# Fitting a helical minibinder to a bacterial PC4 domain protein

The site on this target, a bacterial transcriptional coactivator p15 (PC4) C-terminal domain-containing protein, posed a mixed chemical problem. Its strands and loops set aromatic rings and a proline among charged side chains, so a binder had to cover nonpolar surface without leaving polar groups stranded.

Target sequence: MEGAMIIGEIQKIGTDKIIVTVKEFKGKTYVDVRNFFENDQGEMVPTKKGVSLTPENLDELIRLLGEAKKQLPKET

Starting 72-residue minibinder: SEVQYFITEALEYYYLGKAYGLAEDALEYLADRLRKASREVLEEMFREILKIVKGDEEAYRFMKKLREKVLG

Predicted complex (target, then binder):
């Protein structure tokens, strides 16, 4: 109900991470995918670089990401 | 830390509110949540968050407005 649920993180180069969270606001659920940086005290801080998605937005993004994956080179 | 918890919460809900045209709702929500923290925590929180958003005028104004609402 309150607060956010951290789903997971993707390590980037250096100390930045992409963090996926699920949170509620005004009775609606949002999925946030956002870049975080590490401050001088080792704490992760959210940046303006990211998106907050409704469940409908998320479904569509997953479909598009699947299409984008088809364009990737094959692993050898 | 409790200070970092509130910084993260304030930034995340600021970005969410901005994304959906709900900035005033985000302000009210955050103000209600922050009123539970001690004055010492809030002063440190606002000192740090204003540094973080200094290069983003819209975010900076939002956080100053939030501080005024919570601390006077």

None of these binders was made or assayed, and all structures and binding effects are predictions. Each design was compared with its parent, the best design up to that point. Edits always refer to binder residues.

## Y15F+L22M+I49V

The binder's Tyr15 lay against target Arg34, Thr47 and Lys48, hydrogen bonding to the Lys48 backbone. Leu22 touched target Phe25, and Ile49 had no steady target contact. Computed binding was essentially unchanged, and the parent stayed. Phe15 lost the hydrogen bond but added target Pro46, while Met22 also reached target Lys26. The tyrosine hydroxyl appeared dispensable in this combination.

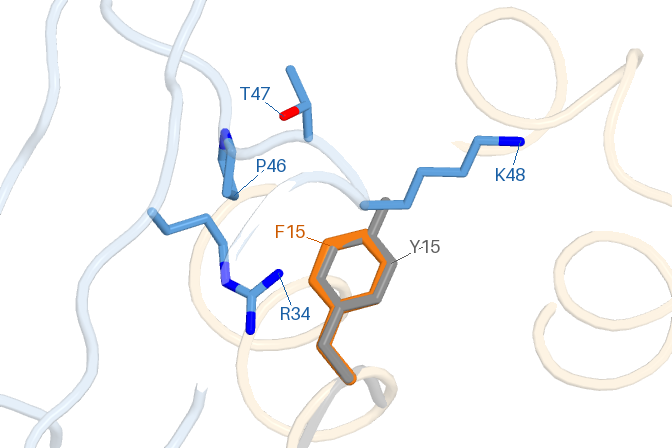
Y15F with target Arg34, Pro46, Thr47 and Lys48, showing the old side chain in gray, the new in orange and target residues in blue. The close-ups each come from a single predicted structure, whose polar contacts are dashed; the discussion ignores those that don't recur across predictions.

## E12Q+Y15R

Binder Glu12 formed a salt bridge with target Lys23 and touched Pro46, while binder Tyr15 rested by target Arg34 and Lys48. The design ranked far lower and could not be placed reliably. Removing an acid and adding arginine probably suited this basic patch poorly.

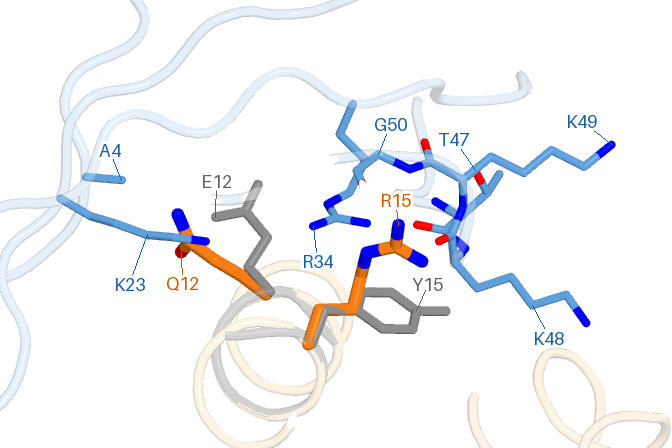
E12Q+Y15R laid onto the parent's pose, near target Lys23, Arg34 and Lys48.

## T8F+L22Y

Aromatic rings replaced Thr8, which touched target Pro46, and Leu22, which touched target Phe25. Computed binding fell sharply. No convincing binding mode emerged, so crowding by either ring remained only a guess.

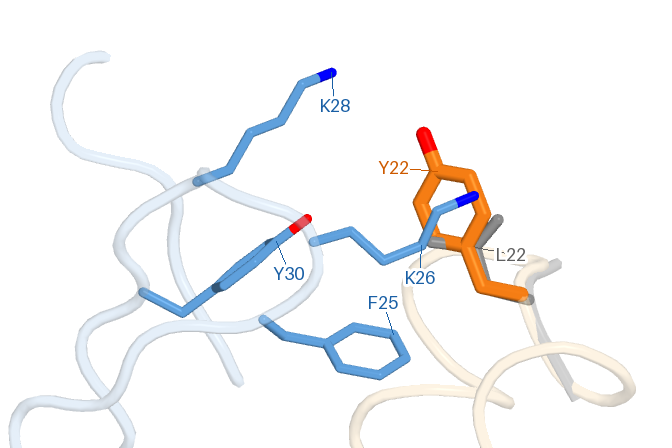
L22Y overlaid on the parent's pose, with target Phe25, Lys26, Lys28 and Tyr30.

## Y15I+D56N

These edits replaced Tyr15, beside target Arg34, Thr47 and Lys48, and the loop residue Asp56, which grazed target Lys48. The result was expected to be a much weaker binder, and its placement was uncertain. Branched isoleucine may have been a poor substitute for a flat ring, although D56N could have contributed.

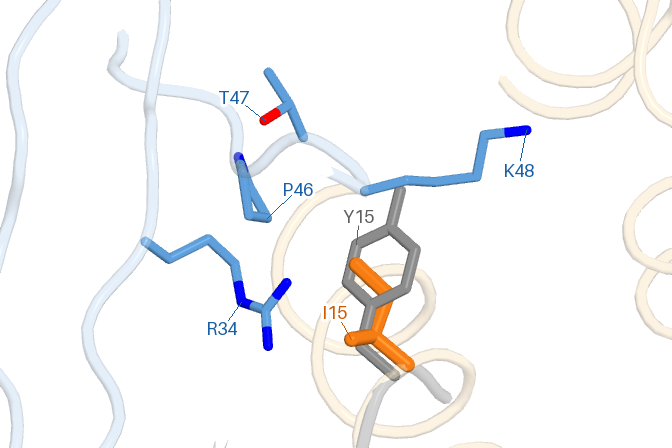
Y15I beside target Arg34, Pro46, Thr47 and Lys48.

## Q4N+Y20H

At opposite ends of the binder's first helix, Gln4 touched target Glu43, and Tyr20 met target Tyr30, Ser52 and Thr54, hydrogen bonding to Asn57 and the Ser52 backbone. This design ranked higher and became the parent.

Asn4 added a hydrogen bond to the target's Met44 backbone, and His20 bonded to target Ser52 while staying against Tyr30. These bonds may have outweighed the losses, which included the salt bridge from binder Glu12. Neither edit was tried alone.

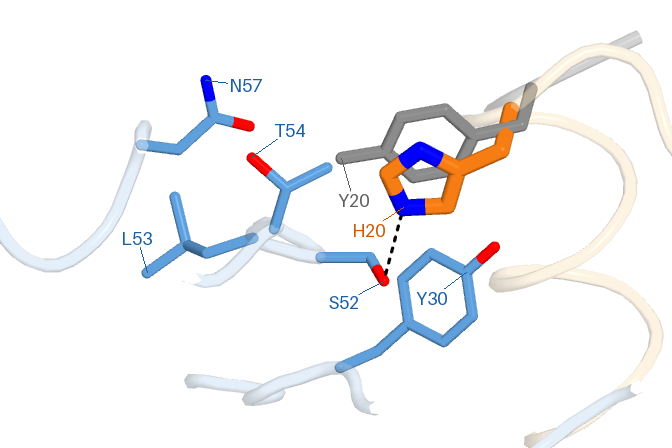
Y20H among target Tyr30, Ser52, Leu53, Thr54 and Asn57.

## H20Y+Y29F

Binder His20, against target Tyr30 and Ser52, reverted to tyrosine, and Tyr29, against target Phe25, lost its hydroxyl. The ranking hardly moved, and the parent was kept. Tyr20 recovered its earlier contacts, and Phe29 still met target Phe25. This hinted that Q4N had mattered more in the previous gain, though Y29F blurred the comparison.

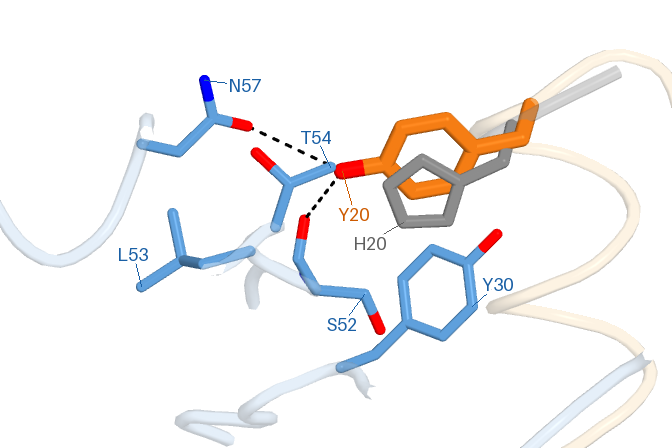
H20Y with target Tyr30, Ser52, Thr54 and Asn57.

## N4I+L11K+Y13W

In the parent, Asn4 contacted target Glu43 and Met44, Leu11 touched target Pro46, and Tyr13 touched target Phe25. Computed binding went down steeply. Trp13 reached more of the target and Lys11 bonded to the target's Pro46 backbone, but the hydrogen bonds from binder positions 1 and 4 disappeared. A loosened helix tip or a charge against the proline may have cost more than the new contacts supplied.

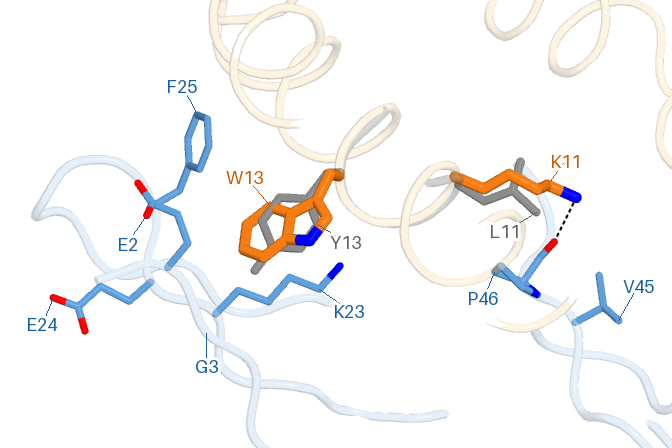
L11K+Y13W with target Glu2, Lys23, Phe25 and Pro46.

## L16R+H20F

Binder Leu16 nestled among target Lys23, Phe25 and Tyr30, and His20 bonded to target Ser52. The design was expected to be a far weaker binder, with no dependable pose. Arginine plausibly disrupted a nonpolar contact beside a lysine, and phenylalanine could not replace histidine's hydrogen bond.

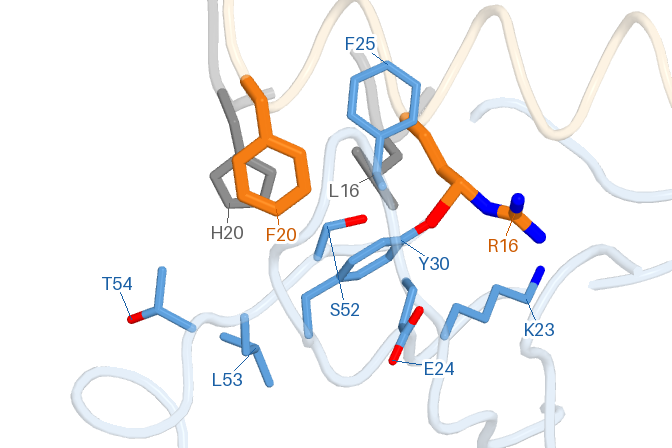
L16R+H20F near target Lys23, Phe25, Tyr30 and Ser52.

## A26V+R33E+A37V

Binder Ala26 only brushed target Phe25, and neither Arg33 nor Ala37 held a steady target contact in this parent. Computed binding went up, and all three edits were carried forward.

Val26 now pressed against target Phe25, and Glu33 contacted target Met1 and bonded to its backbone. Val37 stayed out of the interface. Binder Glu9 also met target Met1, and both Glu9 and Glu12 formed salt bridges with target Lys23. The gain probably reflected snugger packing and better charge pairing, with no single edit isolated.

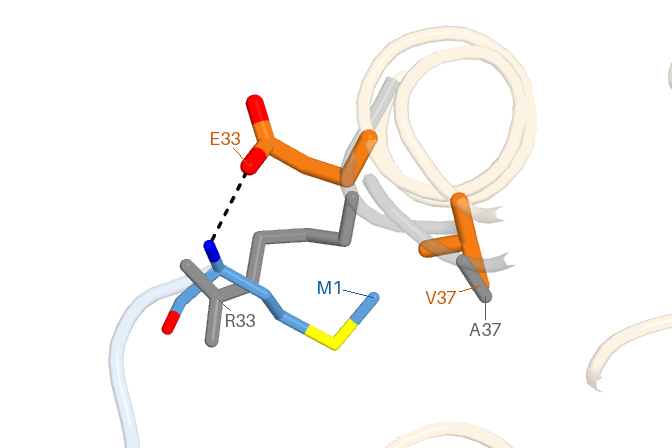
R33E+A37V with target Met1.

## Y5F+Y15A

Binder Tyr5 hydrogen bonded to the target's Met1 backbone, while Tyr15 covered target Arg34 and Pro46 through Lys48. The pair ranked lower. Phe5 touched target Met1 without that bond, and Ala15 scarcely reached the target. Either loss could have explained the decline.

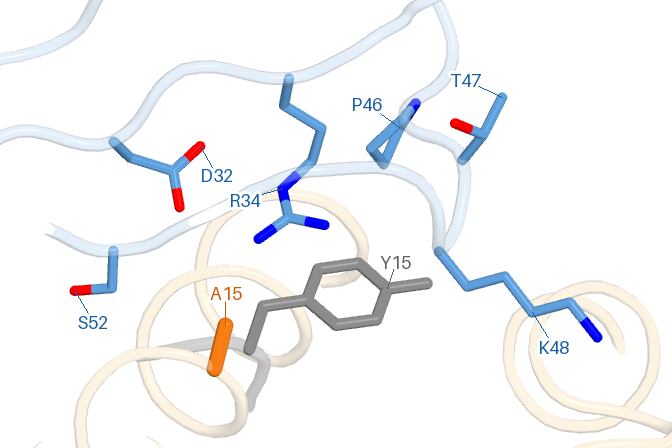
Y15A with target Asp32, Arg34, Pro46, Lys48 and Ser52.

## Y15F+A19E

Binder Tyr15, bonded to the target's Lys48 backbone, changed together with Ala19, which skimmed target Ser52. A weaker binder was predicted. Phe15 kept its packing but lost the bond, while Glu19 gained a salt bridge to target Arg34 and a bond to the Ser52 backbone. Since Y15F had been tolerated earlier, the cost of stripping water from Glu19 was a plausible cause.

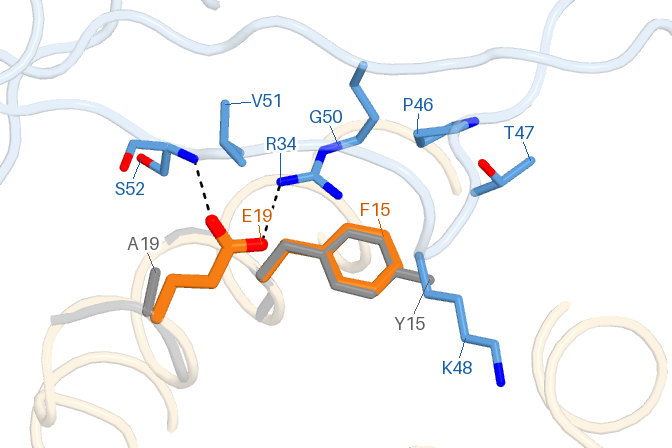
Y15F+A19E beside target Arg34, Lys48, Val51 and Ser52.

## L16Y+A19Q

Larger side chains replaced Leu16, against target Lys23, Phe25 and Tyr30, and Ala19, near target Ser52. This design ranked much lower. Tyr16 lost target Lys23, Gln19 reached target Val51 and Ser52, and binder Tyr15, His20 and Leu22 each lost some packing. The added bulk may have shifted the binder out of place.

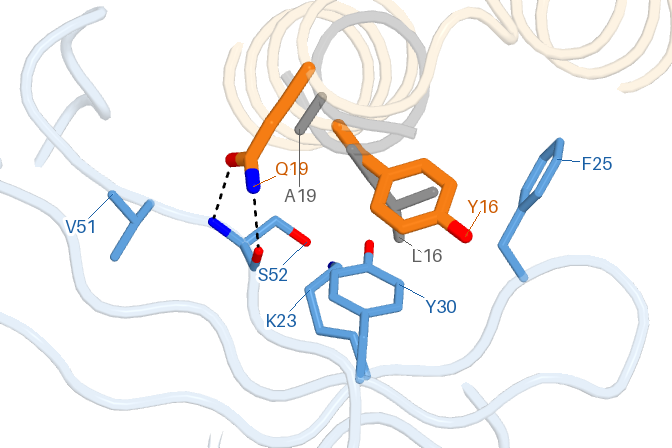
L16Y+A19Q with target Lys23, Phe25, Tyr30, Val51 and Ser52.

## E12Y+Y13F+E33M

Binder Glu12 paired with target Lys23, Tyr13 touched target Met1, Lys23 and Phe25, and Glu33 held target Met1. Computed binding dropped. Tyr12 packed against target Thr21, Lys23 and Phe36 without a salt bridge, and binder positions 13, 30, 33 and 34 all released target Met1. Losing the charge pair and that enclosure likely outweighed the new packing.

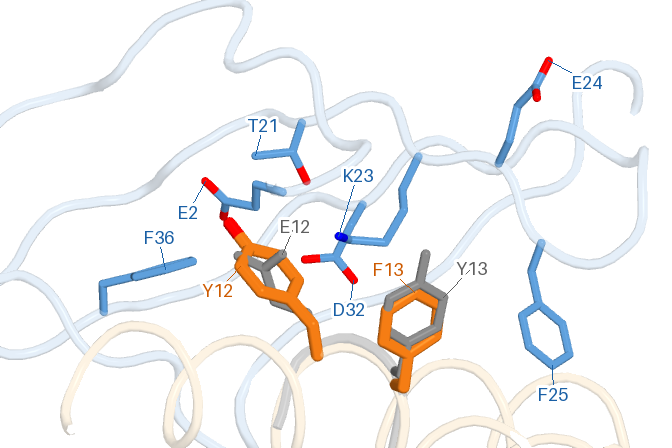
E12Y+Y13F near target Thr21, Lys23, Phe25 and Phe36.

## L11K+D25E

Binder Leu11 rested on target Pro46, and Asp25 touched target Phe25 and formed a salt bridge with Lys26. The design was expected to be a weaker binder. Lys11 again bonded to the target's Pro46 backbone, but Glu25 lost target Lys26. The longer acid may have been misplaced despite its equal charge, though L11K could have shared the blame.

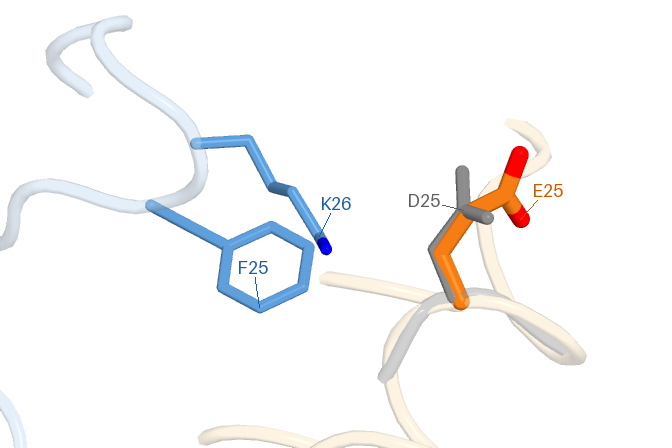
D25E beside target Phe25 and Lys26.

## T8L+E12M+H20M

Three polar binder residues became nonpolar: Thr8 on target Pro46, Glu12 on target Lys23 and Pro46, and His20 on target Tyr30, Ser52 and Leu53. Computed binding went far down. All three replacements found packing, but the Glu12 salt bridge vanished, as did hydrogen bonds from binder positions 4, 20 and 33. Nonpolar contact apparently could not compensate.

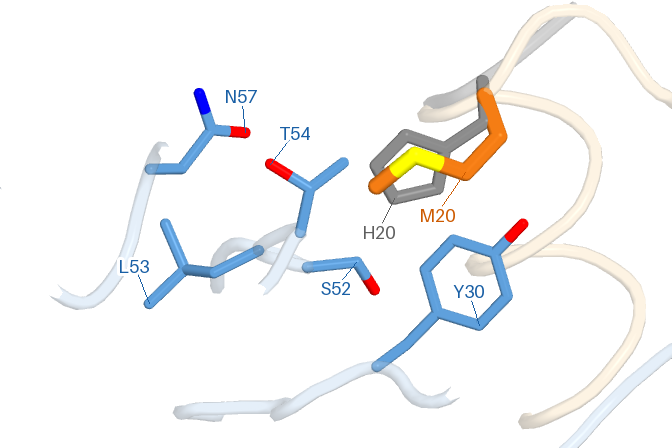
H20M with target Tyr30, Ser52, Leu53 and Thr54.

## E12S+Y13T+Y15I

Smaller side chains replaced Glu12, paired with target Lys23, Tyr13, against target Met1, Lys23 and Phe25, and Tyr15, over target Arg34 and Pro46 through Lys48. The design ranked far below its parent. Ser12 and Thr13 made only glancing contact, and Ile15 retained just target Arg34. The middle of the first helix had probably lost too much contact surface.

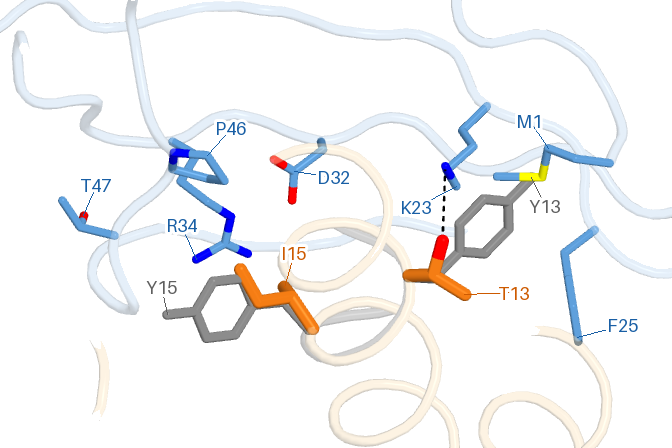
Y13T+Y15I with target Met1, Lys23, Phe25, Arg34 and Pro46.

## Q4N+Y20H+A26V+R33E+A37V

The best design overall carried these five edits. It ranked far higher than the starting design, and its interface was predicted with confidence.

Final sequence: SEVNYFITEALEYYYLGKAHGLAEDVLEYLADELRKVSREVLEEMFREILKIVKGDEEAYRFMKKLREKVLG

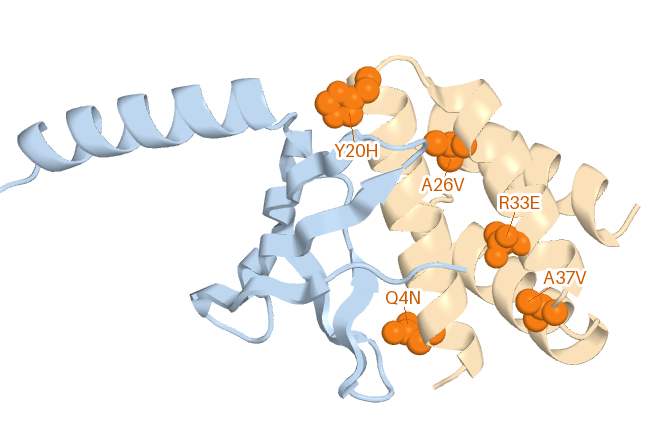
The final complex, with the target pale blue, the binder pale orange and side chains that differ from the start as orange spheres.

## What the predictions favored

The binder's first helix carried most of the modelled interface. The predictions favored an aromatic ring at position 15 against target Arg34 and Pro46 through Lys48, with binder Tyr13 and Leu16 beside target Lys23 and Phe25. Binder Glu9 and Glu12 paired with target Lys23, while Thr8 and Leu11 covered target Pro46. Hydrogen bonds held both ends, from Asn4 to target Met44 and from histidine or tyrosine at position 20 to target Ser52.

On the second helix, the favored design surrounded target Phe25 with Leu22, Val26 and an aromatic residue at position 29. Binder Asp25 paired with target Lys26, and binder Leu30, Glu33 and Leu34 held target Met1.

Because edits came in groups, the warnings are inferences. The predictions disfavored designs that removed the ring at binder position 15 or the acid at 12, placed positive charge at 11, 15 or 16, or enlarged residues 8, 16 or 19. New contacts often failed to help when established packing or polar pairs were lost alongside them.